# A nanobody against an AbrB/MazE/SpoVT family protein

The surface this nanobody covers combines a helical patch rich in alanine and leucine, a loop carrying proline and aromatic side chains, and a strand with arginines along it. It belongs to an AbrB/MazE/SpoVT family DNA-binding domain-containing protein from the TACK group of archaea.

Target sequence: MREIPVRKVEKTIRIPKDINEKIKALGLKKEIKYMRKELIDCPLYKREVSPIYCLVCPYFLRRIKGVIHCKYDG

Starting nanobody: QVQLQESGGGLVQAGGSLRLSCAASGRTETILAMGWFRQAPGKEREFVTAIDWRVGIPNYADSVKGRFTISRDNAKNTAYLQMNSLKPEDTAVYYCAGWTRIRGRRRDLEAYWGQGTQVTVSS

A model of the two together, with the target as the first chain:
Amino acid sequence: MREIPVRKVEKTIRIPKDINEKIKALGLKKEIKYMRKELIDCPLYKREVSPIYCLVCPYFLRRIKGVIHCKYDG
Amino acid sequence: QVQLQESGGGLVQAGGSLRLSCAASGRTETILAMGWFRQAPGKEREFVTAIDWRVGIPNYADSVKGRFTISRDNAKNTAYLQMNSLKPEDTAVYYCAGWTRIRGRRRDLEAYWGQGTQVTVSS
């Protein structure tokens, strides 16, 4: 398990359409709106992404106190 | 803590129907949404559908719209996926997913995954 800290940023992070569609299905758009101004260093994508990506990722376990718990091990 | 138990998979002819169930147990009062992903051999796991638990508004991947219907029974803490007009390309392991809030912590979330159920659609 990896613990990936979430960073706050000033600019709004663009979310790909396919990920946005999955997030709409969760019915959580208002509750997770703040994640559009956050970034994590994702070991799967090997770049910075919004933690919104984690909500529909099979390796996502939880977000606790600004830390993503991720089971990706590559 | 939530556990998800899936059922309802199997083998069916193209054009047929199956109904999947995903029953949640444990701290089910924390459930925010439930849904399904699927993974065909050699492919990445893809989103199929989800339903928000409070209002019951469903959403679907484009590939299944009009053929698949998600519903929920809050009293049984169970989501159902009715799959109609099945095609061979629907063949996959279907994984139920549940998203939960941690009580008293507005920005904290957990995801739970079922063990997966095989759906096979033959020509």

Numbering is sequential along each chain and follows no antibody scheme. Residues belong to the nanobody unless marked as the target's. Every structure and binding outcome here is computed, not measured.

At the start, A33, F47 and N59 rest on the helical patch around target A25 and L26, while framework residues F37, R45 and W113 cover target V56 and P58. CDR3 runs beside the strand, pairing its backbone with target L61 and R63. Each mutant makes one swap in the best design so far.

## The helical patch and the strand edge

Would A50L, in CDR2, be expected to hurt the nanobody's grip on the target?

Prediction: Yes, it weakens binding. A50 only grazes target A25 and L26, and leucine settles against both. However, F37 loses target V56 and I102 loses target I64, so the local gain may come at the expense of fit elsewhere. The starting design stays.

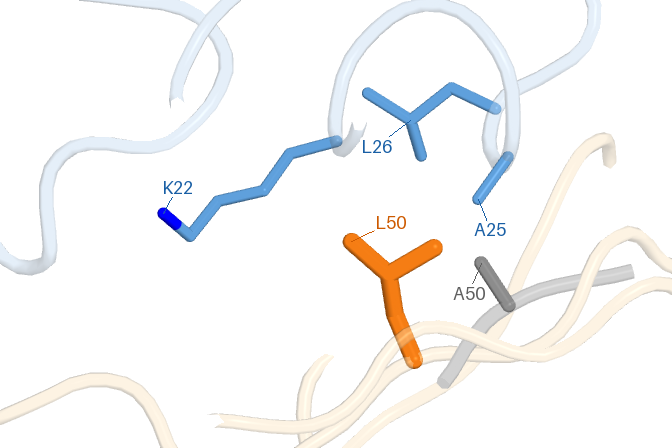
A50L beside target K22, A25 and L26, with the old side chain gray, the new one orange and target residues blue. In every panel, a dashed line is a polar contact in that particular model; the text counts only contacts that most of the models share.

Is the CDR3 mutant A111V predicted to bind less well than the starting design?

Prediction: No, it binds better. Like alanine, valine lies against target F60 and keeps a backbone hydrogen bond with target L61. F37 gains target C57, and L109 shifts from target L55 to L28. Valine's branched side chain favors extended backbones, which may steady the strand pairing. A111V is carried forward.

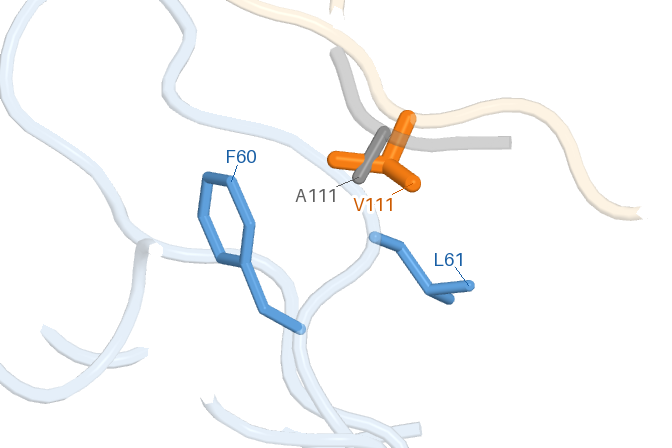
A111V beside target F60 and L61.

Does A33V, in CDR1, enhance modelled binding?

Prediction: No, it reduces binding sharply. Either side chain touches target L26, but with valine, F47 and A50 gain contacts on the helix while L32 loses target L28 and F37 loses target V56 and C57. The extra bulk may change how the nanobody sits. Alanine stays.

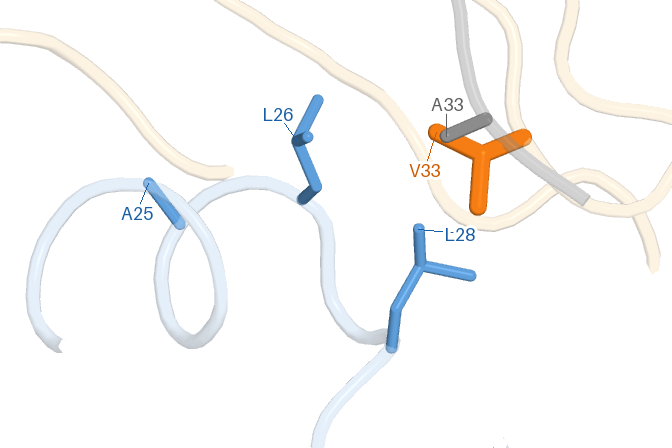
A33V near target A25, L26 and L28.

With V111 now in place, does A50L leave predicted binding intact?

Prediction: Yes, essentially untouched. Leucine again makes fuller contact with target A25 and L26. W113 gains a hydrogen bond to the backbone of target F60, but L32, A33 and D52 lose contacts around the helix. Gains and losses may cancel this time, a reminder that a swap's effect can depend on the rest of the design. A50 is retained.

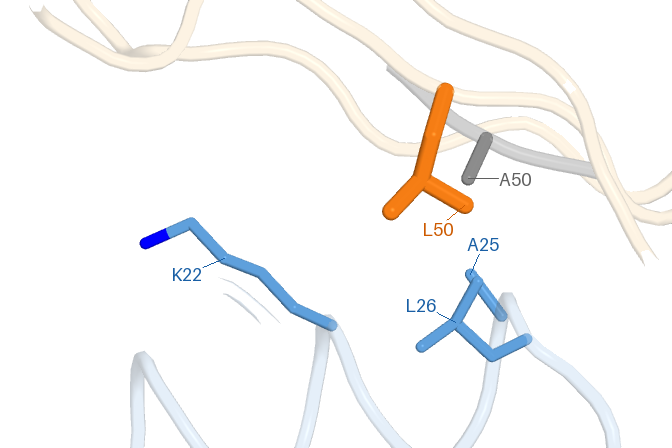
A50L beside target K22, A25 and L26.

Can you say whether the nanobody is expected to attach better after D52L, in CDR2?

Prediction: No, it attaches far less well. D52 rests on target A25, and their backbones share a hydrogen bond. Leucine lies against target L26 and G27 instead, and that bond disappears. Accommodating it may pull the loop's backbone away from the helix. The swap is dropped.

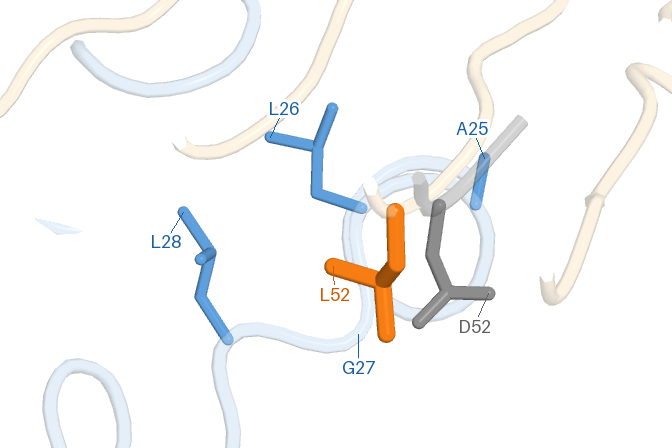
D52L with target A25, L26, G27 and L28.

Would V111I loosen the modelled grip?

Prediction: Yes, it weakens binding. Isoleucine keeps valine's contact with target F60 and its backbone bond to target L61, and also presses on the latter. Yet the F37 and L109 changes that came with valine are reversed. Both side chains branch alike, so isoleucine's extra carbon may exceed what fits comfortably. Valine stays.

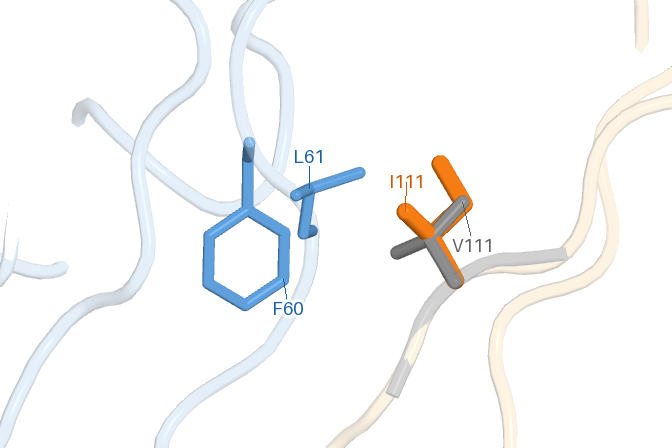
V111I beside target F60 and L61.

## CDR side chains across the site

Is the CDR3 mutant I102L predicted to bind less well than the best design so far?

Prediction: No, just as well. Both isomers lean on target I64, suggesting that this hydrophobic contact tolerates either shape. E44 loses its hydrogen bond to target Y59 without evident cost. With nothing gained, I102 remains.

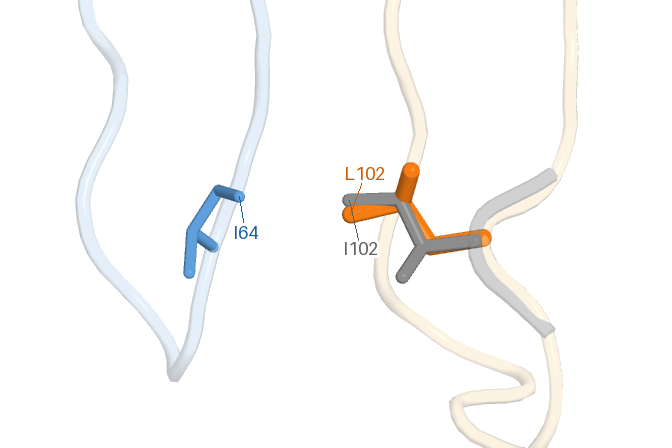
I102L next to target I64.

Does L32M, in CDR1, strengthen computed binding?

Prediction: No, binding is about the same. Methionine takes over leucine's contact with target L28, and no other contact changes. A flexible hydrophobic side chain of similar size appears to do the same job. L32 is kept.

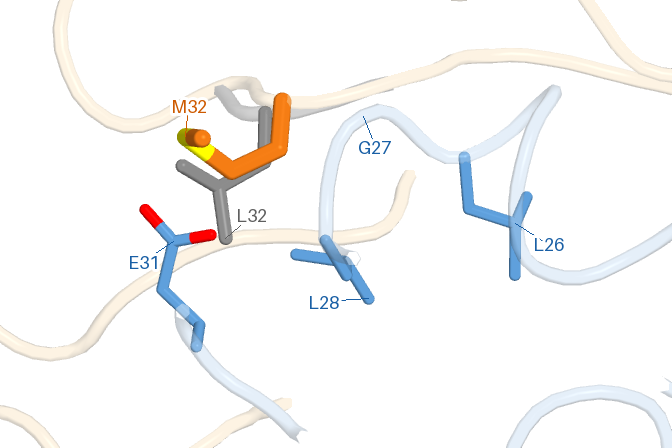
L32M near target L26, G27, L28 and E31.

Does E110D, in CDR3, preserve predicted binding?

Prediction: No, it impairs binding. E110 both lies along target R62 and forms a salt bridge with it. Aspartate, one carbon shorter, keeps the salt bridge but loses the packing, and I102 parts from target I64. Charge alone seems insufficient here. Glutamate stays.

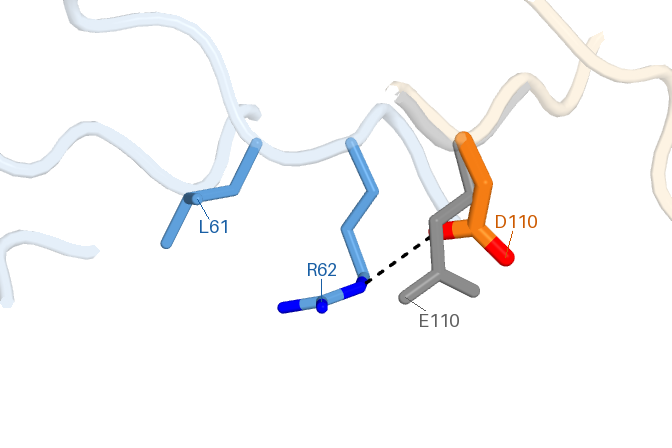
E110D beside target L61 and R62.

After W99V, in CDR3, should we expect the nanobody to attach better than before?

Prediction: No, it attaches much less well. Tryptophan spans two parts of the site, touching target L26 and hydrogen bonding to the backbone of target L55. Valine touches target L26 and L28, but its side chain cannot donate a hydrogen bond. Losing both the bond and the broad ring probably explains the drop, though this mutant cannot separate them. W99 remains.

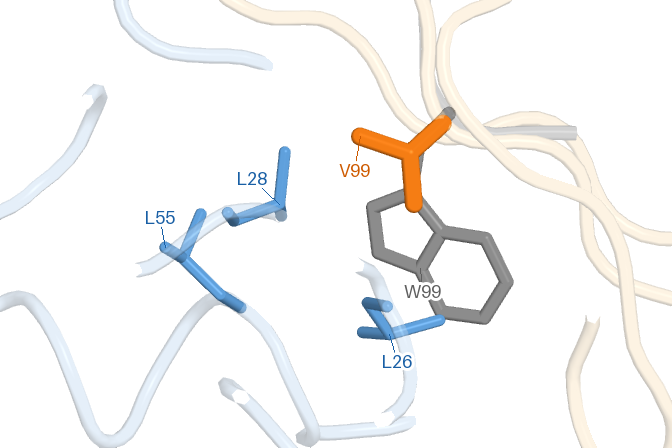
W99V among target L26, L28 and L55.

Would N59R, in CDR2, hurt the predicted hold on the target?

Prediction: No, binding should hold steady. In the best design so far, N59 touches target E21 and K22 and hydrogen bonds to the former's backbone. Arginine forms a salt bridge with target E21 and rests on target K24 and A25, bringing its positive charge near the lysine's. Attraction and repulsion may balance. The swap is not adopted.

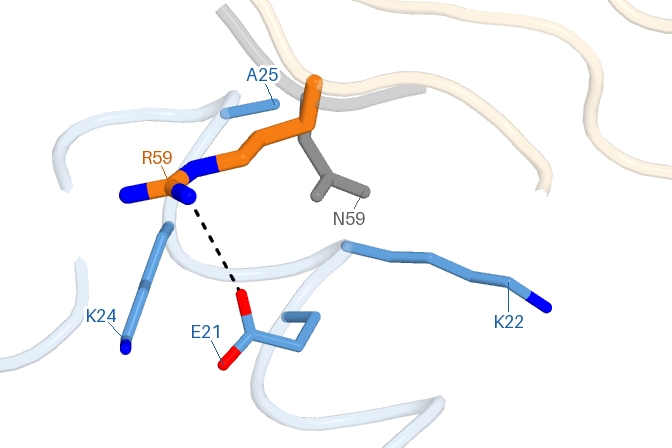
N59R with target E21, K22, K24 and A25.

Is the E110F mutant expected to bind less well than the best design so far?

Prediction: No, about as well. Phenylalanine gives up the salt bridge to target R62 but still lies against that arginine, and it reaches target I64 too. Taken with E110D, this suggests that reach and packing matter more here than negative charge. E110 is retained.

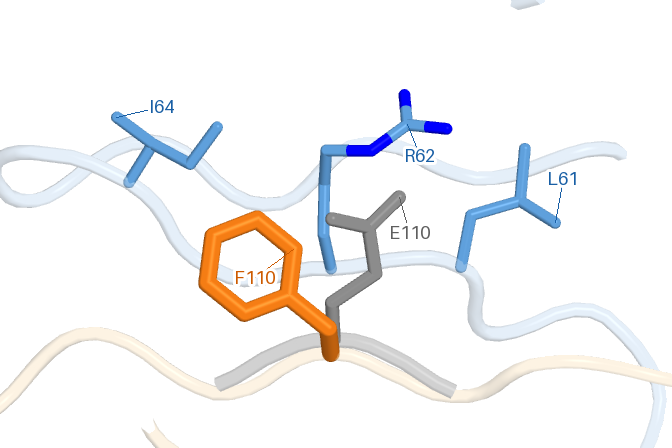
E110F beside target L61, R62 and I64.

## Along CDR2 and CDR3

Does I57M, in CDR2, enhance predicted binding?

Prediction: No, binding is essentially unaltered. Isoleucine and methionine each only brush target A25, so this position probably contributes little with either side chain. I57 stays.

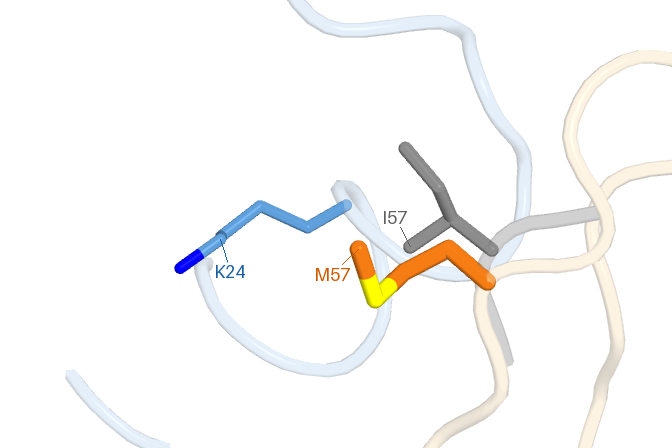
I57M near target K24.

Does D108P, in CDR3, leave modelled binding intact?

Prediction: No, it impairs binding severely. D108 sits against target R63 and I64 and hydrogen bonds to the backbone of target K65. Proline keeps only the contact with target I64, while I102 and R105 lose their contacts on this stretch. Its ring cannot replace aspartate's hydrogen bond and restricts the backbone, which may distort the loop. The swap is discarded.

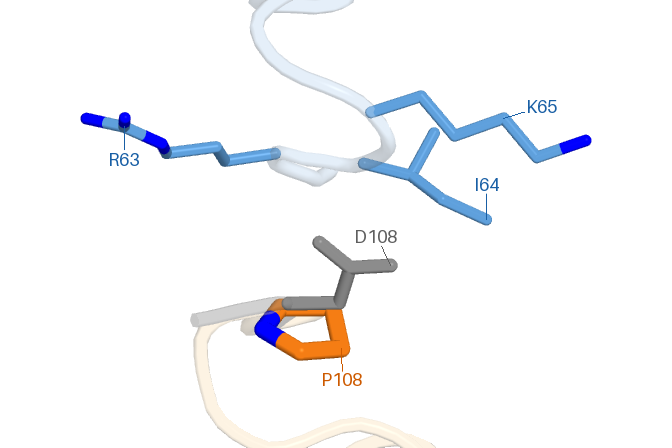
D108P beside target R63, I64 and K65.

Can you tell whether L109D, also in CDR3, improves predicted attachment?

Prediction: No, the nanobody attaches less well. The backbone hydrogen bond with target R63 survives, but aspartate does not replace leucine's contact with target L28. Leucine meets either target L28 or L55 in several designs, so a charged group probably suits these hydrophobic surroundings poorly. L109 remains.

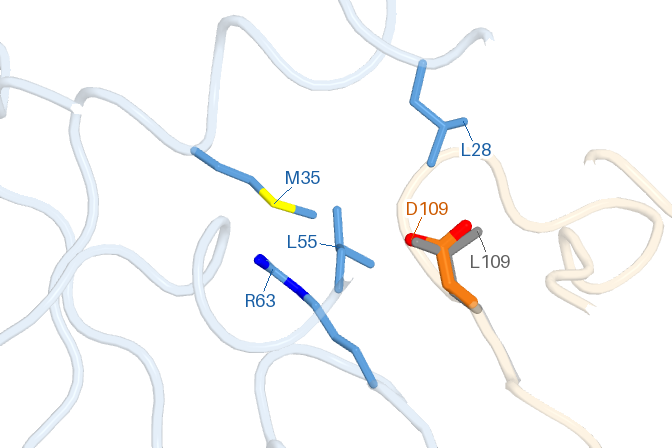
L109D among target L28, M35, L55 and R63.

Would D52S, in CDR2, be expected to hurt the nanobody's grip?

Prediction: No, it improves it. Serine keeps the backbone hydrogen bond to target A25 that leucine loses, and its packing moves from target A25 to L26. Elsewhere, L109 returns from target L28 to L55, while L32 loses target L28 and N59 loses its hydrogen bond to target E21. A small, uncharged side chain may fit beside this hydrophobic patch more easily than charged aspartate or bulky leucine. D52S is carried forward.

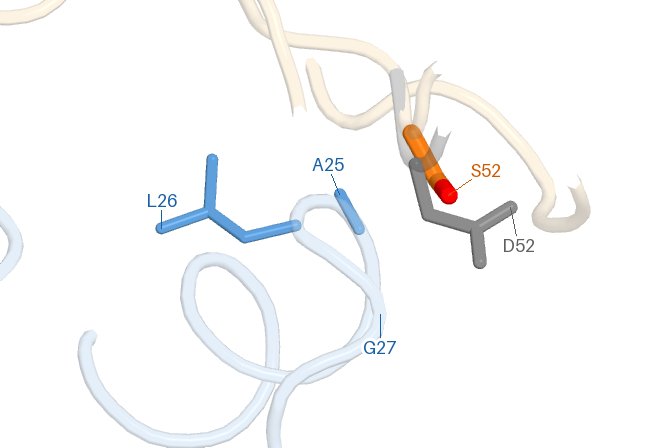
D52S beside target A25, L26 and G27.

## The whole interface

The best design overall carries A111V and D52S. It is predicted to bind far better than the starting nanobody, and its interface is modelled with confidence.

Final nanobody: QVQLQESGGGLVQAGGSLRLSCAASGRTETILAMGWFRQAPGKEREFVTAISWRVGIPNYADSVKGRFTISRDNAKNTAYLQMNSLKPEDTAVYYCAGWTRIRGRRRDLEVYWGQGTQVTVSS

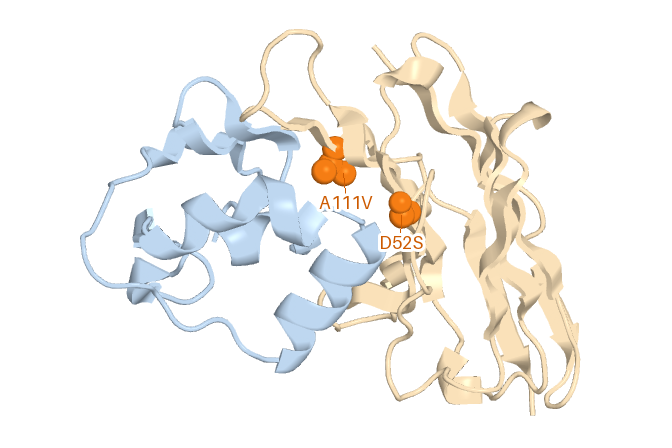
The final complex, with the target pale blue, the nanobody pale orange and the side chains from D52S and A111V as orange spheres.

Along the target's strand, the predictions favor a CDR3 that keeps its hydrogen bonds to the backbone of target L61, R63 and K65. Valine fares better at 111 than alanine or isoleucine, aspartate far better than proline at 108, and hydrophobic leucine better than aspartate at 109. Position 110 appears to need enough length to lie against target R62, which glutamate and phenylalanine both supply.

At the helical patch, the predictions favor small side chains, alanine at 33 and serine at 52, with tryptophan at 99 bridging target L26 and L55. Positions 32, 57, 59 and 102 each tolerate the one alternative tried, without benefit, and leucine at 50 is neutral at best. For stronger predicted binding, avoid adding bulk against the helix, shortening the side chains at 99 and 110, placing an acid at 109, or giving up the hydrogen bonds that 52, 99 and 108 make to the target's backbone.